# Exploring an antibody interface with cerato-platanin

The target was cerato-platanin from Boletales: MMKFSFSLFSLLSLAVLASSQTTTQTLSYDTTYDDSSEPLANLACSDGVYGLETKGYTTLGDLPTYPNVGGVYTVTGWDSPACGTCYNVTYGTTSVLILAVDVSQEGFNVAEASMNTLTGNLATELGRINVQSTQVDASYCGISA

The starting antibody Fv, with its heavy and light chains each numbered sequentially, was: VH: QVQLQESGPGLVKPSETLSLTCTVSGFSVKDYPLHWVRQAPGKGLEWLGVINNRGDTKYNTPFTSRLTISVDTSKNQFSLKLSSVTAADTAVYYCARSHLTTFDHWGQGTLVTVSS VL: EIVLTQSPDFQSVTPKEKVTITCRASQSIENLLHWYQQKPDQSPKLLIKHASTRESGIPSRFSGSGSGTDFTLTINSLEAEDAATYYCQQVYSVLKTFGQGTKLEIK

Backbone model:
Amino acid sequence: MMKFSFSLFSLLSLAVLASSQTTTQTLSYDTTYDDSSEPLANLACSDGVYGLETKGYTTLGDLPTYPNVGGVYTVTGWDSPACGTCYNVTYGTTSVLILAVDVSQEGFNVAEASMNTLTGNLATELGRINVQSTQVDASYCGISA
Amino acid sequence: QVQLQESGPGLVKPSETLSLTCTVSGFSVKDYPLHWVRQAPGKGLEWLGVINNRGDTKYNTPFTSRLTISVDTSKNQFSLKLSSVTAADTAVYYCARSHLTTFDHWGQGTLVTVSS
Amino acid sequence: EIVLTQSPDFQSVTPKEKVTITCRASQSIENLLHWYQQKPDQSPKLLIKHASTRESGIPSRFSGSGSGTDFTLTINSLEAEDAATYYCQQVYSVLKTFGQGTKLEIK
């Protein structure tokens, strides 16, 4: 009975090395990301190998998680490898999946609608909050690899 | 109706700077990525570079030290400057816009000759 | 750099014949390849986008196929007006590249 258990633990240790960590990040809003007709061409995650136009999307409204989209600190510029990554973002007891579409100088900069979901409609009153963030597989945001 | 038109001197002396302007109508230069492509006489198309909607530039590798692409939104124009030209830079120069990665509208092209 | 190699460089063809032009990429570019036609003393014109989709207004005798590294432009019944140089272009990278061109002439 005990011999069967040891094989499974070897495979699990490799998977654990790849898992993401939860970090504390700032989050603010920019109403640019609320515009469903905003072209991806205006954003860092436009064309190129990692861009979202390359995956067939055209505007923010075409994205699976819209309006839960925004700039993320991991996106460093045009066609960043972090384009199209997905983050489970938590404020208090509320969590939202945020798709990275643009640069951010610090933390997350998301649609006002997304910050309102996190805060119970307090985005404009709070302006900037601290959130817990965990990167998850892009498929959680509806993006195929 | 979407139109692009190249303008600038047709003759440039070696070692000087080639300077071209593309004037566009029917769209705003800030709303589409804008490209320069050239074609030496009897040769194929050579992509030179792009300026995107954010103002970021990318240049084809041989041109990174000599090429500048810039945009003037108030005039609805974008431009090319290619420094230290030689006879090898003699070509027809095209401006083009891209939409969803396709170069869907091109200027008519302008011949620039580099000669003493 | 993503290199596109076209074949043939030149072909002399008879009207009504089927013409096939190939483009091979030095790495996979998925379906992110476009085809352009350039007639003498004219600017290039988009024919086929994303390997296989005809641009609006392009005659149905033009078709494109392929993905990954191997792509084909086909003209099923050549017309005299199709005498031109044809270019493939990859847009997989932000650094765009063109193939060297394939010139078609009418016999």
């Amino acid at each position: 009975m005990m011999k069967f258990s040891f094989s499974l633990f070897s495979l699990l240790s490799l998977a654990v090395l790849a898992s993401s960590q939860t970090t504390t990040q700032t989050l603010s809003y920019d109403t640019t990301y609320d515009d469903s007709s905003e072209p991806l061409a205006n954003l860092a995650c436009s064309d190129g190998v990692y861009g979202l136009e390359t995956k067939g999307y055209t505007t923010l409204g075409d994205l699976p998680t819209y309006p839960n989209v925004g700039g993320v600190y991991t996106v460093t510029g045009w066609d960043s490898p972090a384009c199209g990554t997905c983050y489970n973002v938590t404020y208090g007891t509320t969590s939202v999946l945020i798709l990275a579409v643009d640069v951010s100088q610090e933390g997350f900069n998301v649609a006002e609608a997304s910050m309102n979901t996190l805060t119970g409609n307090l985005a404009t009153e709070l302006g900037r909050i601290n959130v817990q963030s965990t990167q998850v597989d892009a498929s959680y945001c509806g993006i195929s690899a | 109706q979407v139109q692009l038109q190249e303008s600038g001197p047709g003759l440039v002396k070696p070692s000087e700077t080639l300077s071209l302007t593309c004037t566009v109508s029917g769209f705003s230069v800030k709303d589409y990525p804008l490209h320069w492509v050239r074609q030496a006489p009897g040769k194929g198309l050579e992509w030179l570079g792009v300026i995107n909607n954010r103002g970021d530039t990318k240049y084809n590798t041989p041109f990174t030290s000599r090429l500048t692409i810039s945009v003037d939104t108030s005039k609805n124009q974008f431009s090319l400057k290619l420094s230290s030209v030689t006879a090898a830079d003699t070509a027809v120069y095209y401006c083009a816009r891209s939409h969803l990665t396709t170069f869907d509208h091109w200027g008519q092209g302008t011949l620039v000759t580099v000669s003493s | 750099e993503i290199v596109l190699t076209q074949s043939p460089d030149f072909q002399s063809v008879t009207p009504k014949e089927k013409v096939t032009i190939t483009c091979r990429a030095s790495q996979s570019i998925e379906n992110l390849l476009h085809w352009y036609q350039q007639k003498p003393d004219q600017s290039p014109k988009l024919l086929i986008k994303h390997a296989s989709t005809r641009e609006s207004g392009i005659p149905s005798r033009f078709s494109g196929s392929g993905s990954g590294t191997d792509f084909t432009l086909t003209i099923n019944s050549l017309e005299a007006e199709d005498a031109a140089t044809y270019y493939c272009q990859q847009v997989y990278s932000v650094l765009k590249t063109f193939g060297q061109g394939t010139k078609l002439e009418i016999k």

All structures and effects on binding described here were predicted by computation, and none was measured.

## CDR-L3 and the charged contacts

The first trial, light S93I in CDR-L3, ranked far worse than the starting design. The serine had only grazed target G48 and V49, yet with isoleucine the antibody could not be placed reliably on the target. A bulky, branched side chain may have fitted poorly beside light Y92, whose backbone hydrogen-bonded to that of target V49.

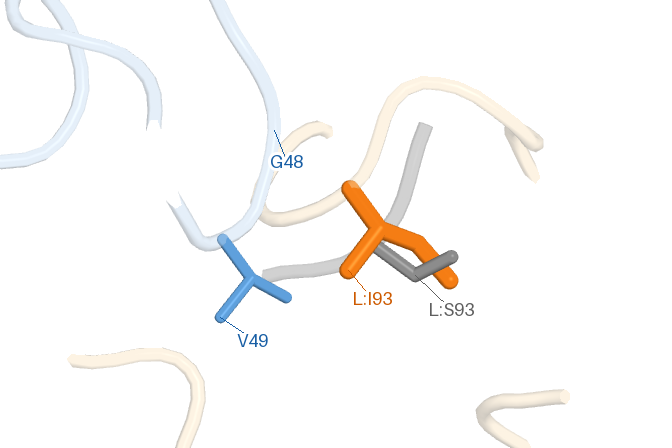
Light S93I near target G48 and V49, with the old side chain in gray, the new one in orange and the target residues in blue. Throughout, dashed lines are the polar contacts of just the one model drawn; the text follows the consensus of the predictions, so the two can differ.

Heavy R54E, in CDR-H2, also ranked far worse. The arginine had rested against target N42, L43 and A44 and formed a salt bridge with target D102. The variant had no dependable binding pose, plausibly because glutamate brought a negative charge toward an aspartate that had been paired with a positive one.

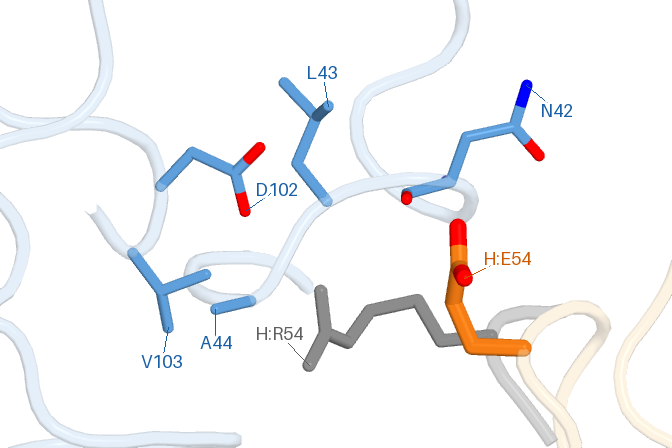
Heavy R54E laid onto the earlier design's pose, with target N42, L43, A44, D102 and V103.

The next trial combined heavy T101V in CDR-H3 with light K96R in CDR-L3, and the pair ranked far worse. The threonine had been at the edge of contact with target D47, while the lysine had made a salt bridge to it. No convincing complex emerged, and this trial alone could not separate the substitutions.

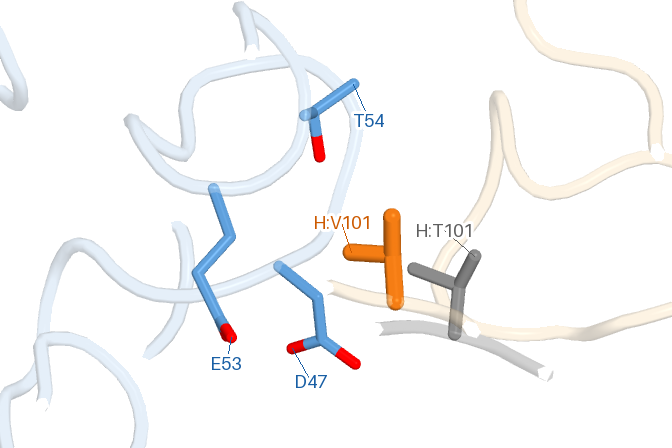
Heavy T101V with target D47, E53 and T54.

Tried alone, light K96R again ranked far worse. The lysine's salt bridge to target D47 gave way to an uncertain pose, so this substitution was enough to do the damage. Arginine kept the charge, which suggested that its longer reach or broad, flat tip was the problem.

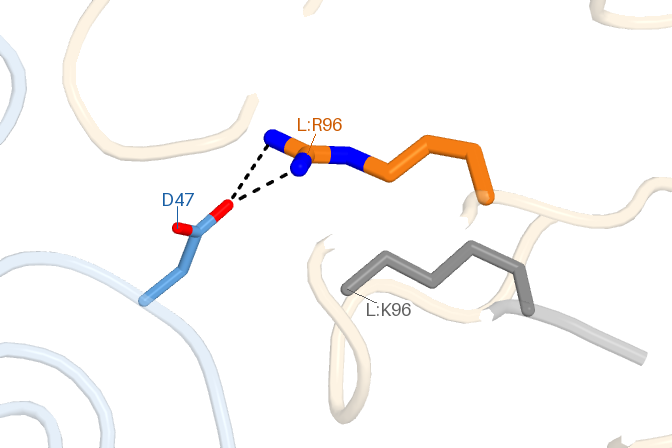
Light K96R beside target D47.

## Heavy position 33 and CDR-H2

Heavy P33K, in CDR-H1, ranked better and became the parent sequence, the running best on which later trials were built. Proline had made no lasting contact with the target. Lysine hydrogen-bonded to target S46 and the backbone of A41, lay against D47 and W78, and formed a salt bridge with D47. Nearby, heavy N53 and R54 traded some earlier contacts for hydrogen bonds to the backbone of target N42. The gain probably came from giving an oxygen-rich patch a hydrogen-bond donor, which proline could not supply.

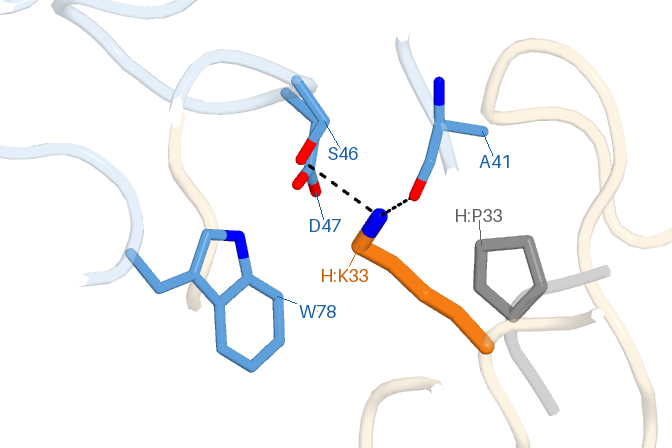
Heavy P33K among target A41, S46, D47 and W78.

At the same position, heavy K33W ranked far worse than the new parent sequence. The lysine had linked target A41, S46 and D47, whereas tryptophan yielded no trustworthy pose. Its large, rigid ring was presumably a poor fit where a slender side chain with a polar tip had reached in.

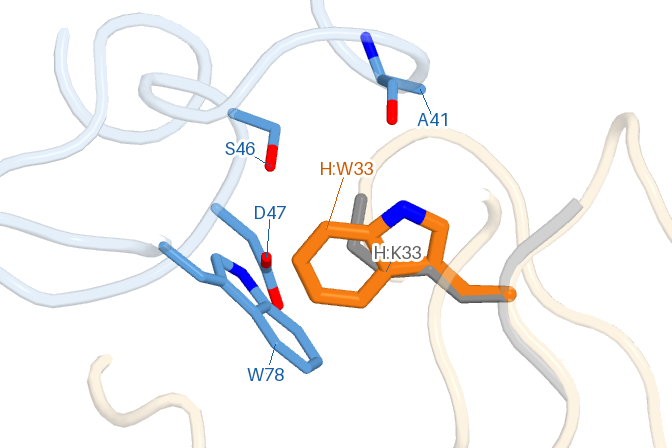
Heavy K33W laid onto the earlier design's pose, with target A41, S46, D47 and W78.

Heavy N52M and R54H, made together in CDR-H2, ranked far worse. The asparagine had leaned on target W78, and the arginine had bonded to target D102 and the backbone of N42. The variant's placement was unresolved. Histidine, shorter and mostly neutral, would be unlikely to preserve the salt bridge, although the methionine may have contributed too.

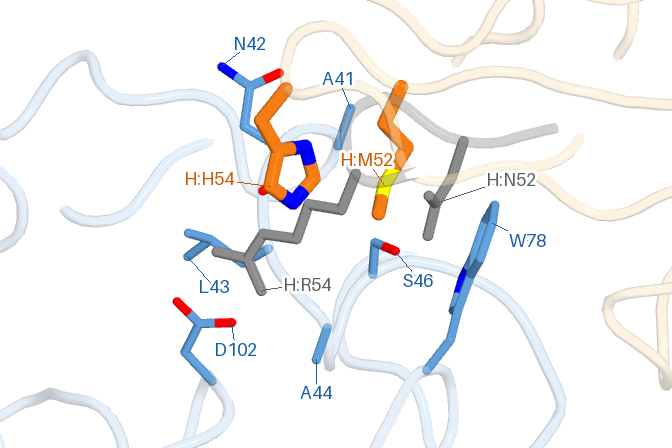
Heavy N52M and R54H with target residues including N42, W78 and D102.

With heavy T57V, further along CDR-H2, the ranking was essentially unchanged, and the parent sequence was kept. Threonine and the similarly shaped valine both merely brushed target W78, so the hydroxyl seemed to matter little.

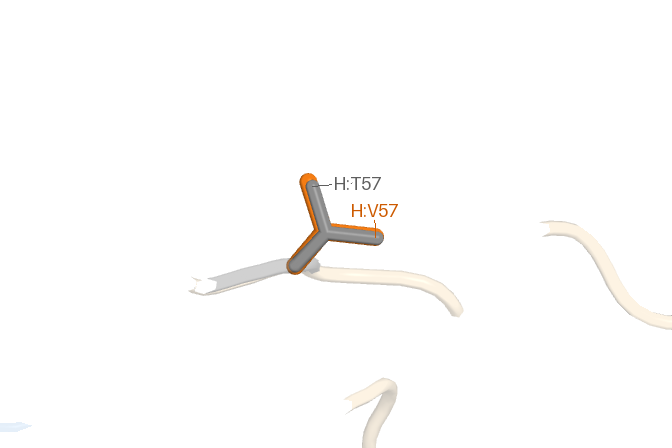
Heavy T57V, with no target residue close enough to be drawn.

## The light chain at target D47 and T54

Light K96R was tried again, now alongside the inherited heavy K33, and ranked far worse. This time the arginine was modelled with the salt bridge to target D47 intact. Elsewhere, heavy N53 lost its hydrogen bond to the backbone of target N42 and light Y92 lost contact with target T54, while heavy R54 gained contact with target L43. Making room for arginine may have shifted the wider interface.

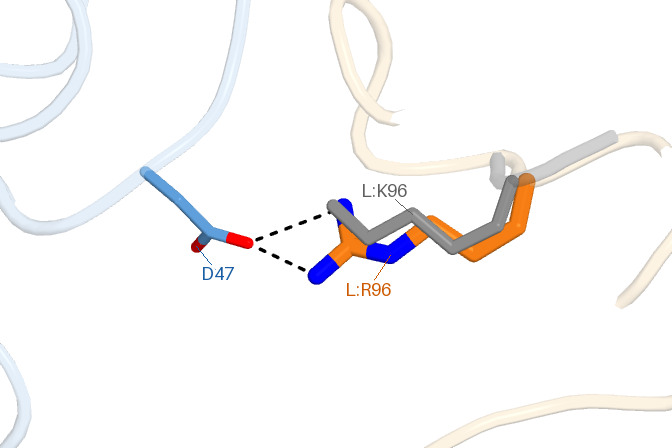
Light K96R and target D47.

Light L32A, in CDR-L1, ranked worse. Leucine had nestled against T54 in a target helix, and alanine made no consistent contact. Its methyl group was apparently too short to preserve that packing.

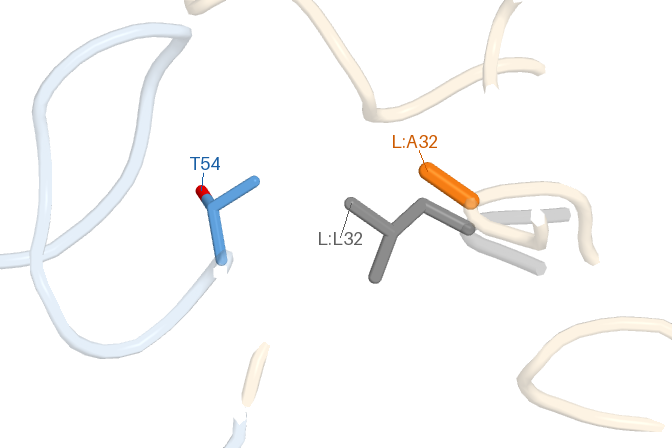
Light L32A next to target T54.

Pairing light N31D in CDR-L1 with light K96R gave a design that ranked far worse. Neither residue at light position 31 engaged the target steadily. The arginine still bridged to target D47, but heavy N53 no longer lay against target N42. The result echoed light K96R alone, with no sign that the added aspartate compensated.

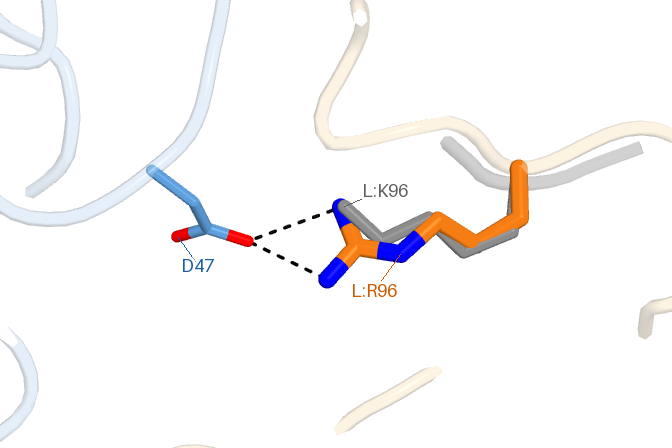
The light K96R substitution with target D47.

Light V94L and K96Q, both in CDR-L3, together ranked worse. Leucine kept the valine's contacts with target D47, W78 and D79 and added G48, but glutamine gave up the salt bridge to D47 and found no steady partner. The heavy chain adjusted as well. Heavy K33 exchanged its hydrogen bond to target S46 for a salt bridge with target E53, and heavy N53 and R54 let go of the target N42 backbone, although heavy N53 made other contacts with target A41 and N42. Losing the light-chain salt bridge was a plausible cost, but neither substitution was tested alone.

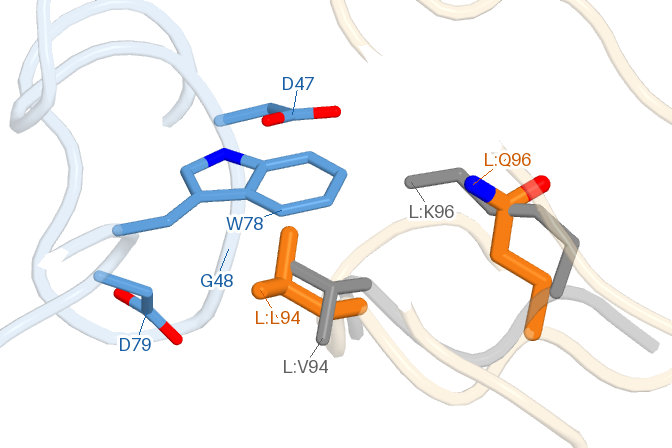
Light V94L and K96Q with target D47, G48, W78 and D79.

## The heavy loops from target P39 to G56

Heavy D31Y, in CDR-H1, ranked far better and joined heavy K33 in the parent sequence. Aspartate had only skimmed target N42, whereas tyrosine settled against target P39. Heavy N52 also moved from target W78 to N42 and hydrogen-bonded to the backbone of A41, while heavy N53 lost some of its hold on target N42. Aromatic rings often pack well against proline, so replacing a nearly idle charge with nonpolar contact was a likely source of the gain, perhaps helped by the rearrangement.

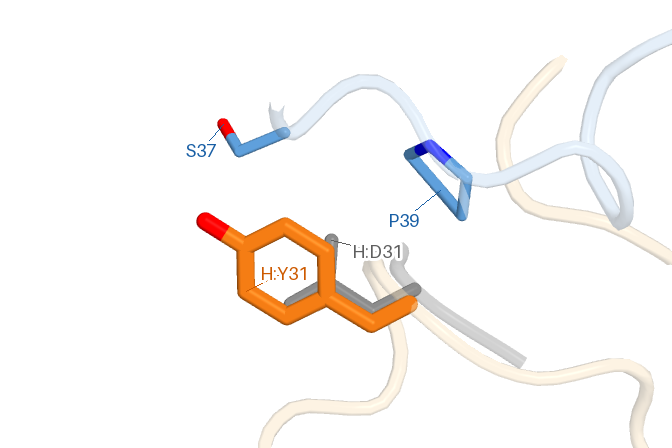
Heavy D31Y near target S37 and P39, with the old binder laid onto the new pose.

The combination of heavy K33Q in CDR-H1 and heavy N53G in CDR-H2 ranked better, and both were carried forward. Glutamine kept the hydrogen bonds to target S46 and the A41 backbone and replaced the salt bridge to D47 with a hydrogen bond, though it no longer packed against D47 or W78. Glycine preserved the bond from the binder's backbone to target N42, which needed no side chain. Heavy N52 switched its hydrogen bond from the backbone of target A41 to that of N42, and light V94 lost contact with target D47. A positive charge at heavy position 33 thus appeared dispensable here, but the gain could not be assigned to either substitution.

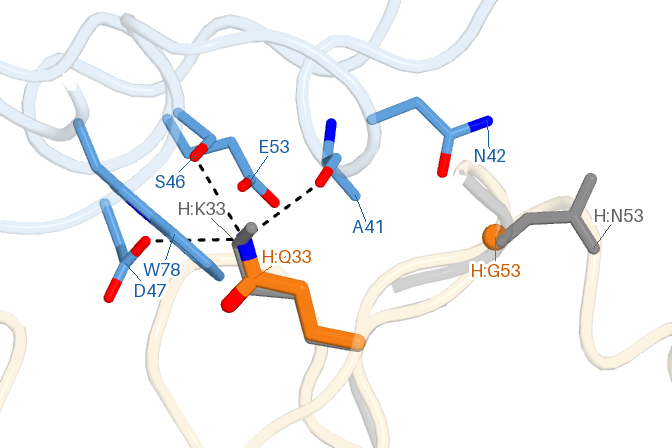
Heavy K33Q and N53G with target A41, N42, S46, D47, E53 and W78.

Heavy L100K, in CDR-H3, ranked about level with the parent sequence and was not adopted. Leucine had pressed against target E53 and G56. Lysine made only glancing contact with those residues and target T58, and heavy T101 came away from target T54. The contacts did not explain why this looser packing had no clear cost.

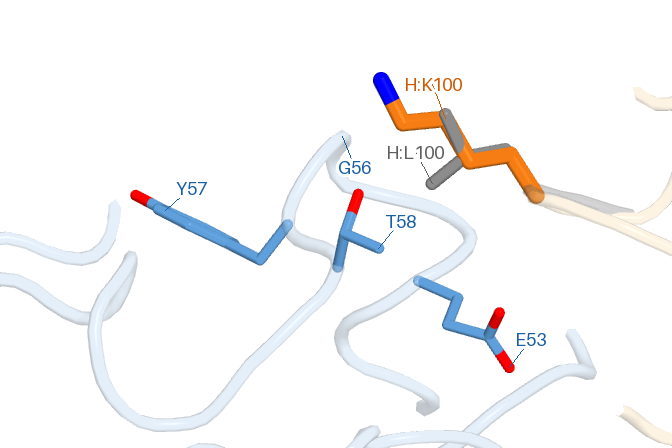
Heavy L100K near target E53, G56, Y57 and T58.

Heavy K30T and Y31I, together in CDR-H1, left the ranking about where it was, and the parent sequence stayed. Heavy position 30 bonded to target N42 through its own backbone, which threonine did just as lysine had. Isoleucine took over the tyrosine's contact with target P39, suggesting that nonpolar surface mattered more there than an aromatic ring.

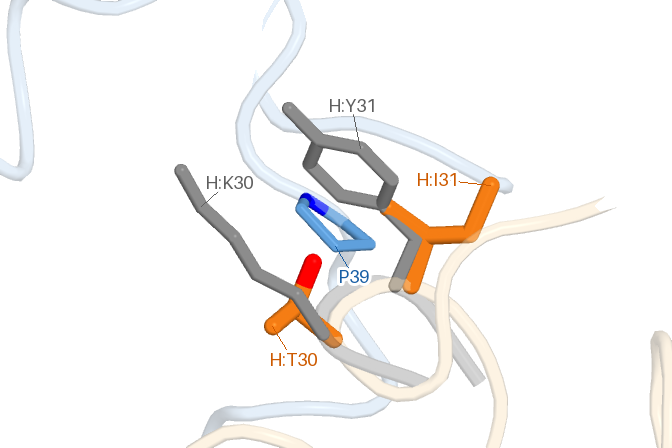
Heavy K30T and Y31I with target P39.

Heavy N52Y, in CDR-H2, ranked far worse. Asparagine had sat against target N42 and hydrogen-bonded to its backbone. Tyrosine instead lay against target D47 and W78 and hydrogen-bonded to D47. Heavy Q33 lost its hydrogen bonds to target A41 and D47, and heavy K30 lost its backbone bond to target N42. New contacts, including hydrogen bonds from heavy Q33 to target E53 and from heavy D56 to target W78, evidently did not compensate. The large ring seemed to have displaced a network that the small amide had supported.

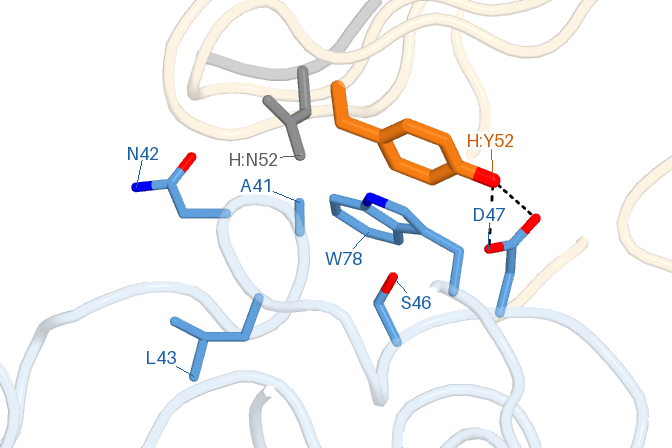
Heavy N52Y among target A41, N42, L43, S46, D47 and W78.

## The interface as a whole

The best design carried heavy D31Y, P33Q and N53G, with the light chain unchanged. It ranked far better than the start, and its interface was predicted with confidence.

Its sequence was: VH: QVQLQESGPGLVKPSETLSLTCTVSGFSVKYYQLHWVRQAPGKGLEWLGVINGRGDTKYNTPFTSRLTISVDTSKNQFSLKLSSVTAADTAVYYCARSHLTTFDHWGQGTLVTVSS VL: EIVLTQSPDFQSVTPKEKVTITCRASQSIENLLHWYQQKPDQSPKLLIKHASTRESGIPSRFSGSGSGTDFTLTINSLEAEDAATYYCQQVYSVLKTFGQGTKLEIK

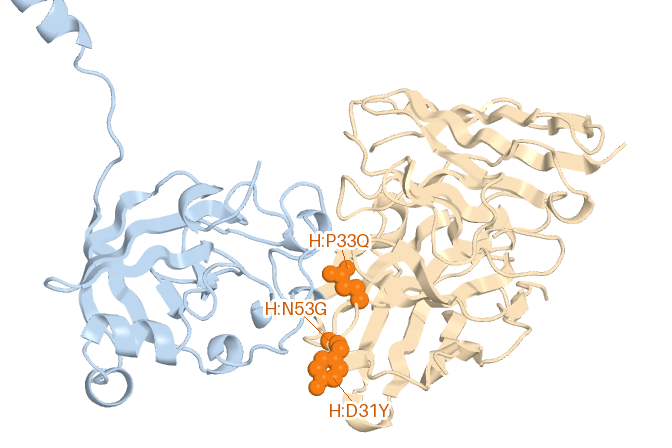
The whole final complex, with the target in pale blue, the binder in pale orange and the side chains that differ from the start as orange spheres.

The predictions favored a closely fitted polar network on the target's A41 to D47 stretch. That meant a slender hydrogen-bond donor, glutamine or lysine, at heavy position 33, and a small asparagine at heavy 52. They also favored arginine at heavy 54 facing target D102, and specifically lysine at light 96 facing target D47. Heavy 30 and 53 bonded through their backbones and tolerated the side-chain changes tried.

Around that network, the predictions favored nonpolar packing: tyrosine, or probably isoleucine, at heavy 31 against target P39, and leucine at light 32 against target T54. Heavy V50, D56 and K58 and light V94 surrounded target W78, and light Y92 paired with the backbone of target V49, although none of these was varied on its own.

For predicted binding, the changes to avoid were large aromatic rings at heavy 33 or 52, an acid at heavy 54, branched bulk at light 93, a shortened side chain at light 32, and arginine at light 96, even when it preserved the salt bridge.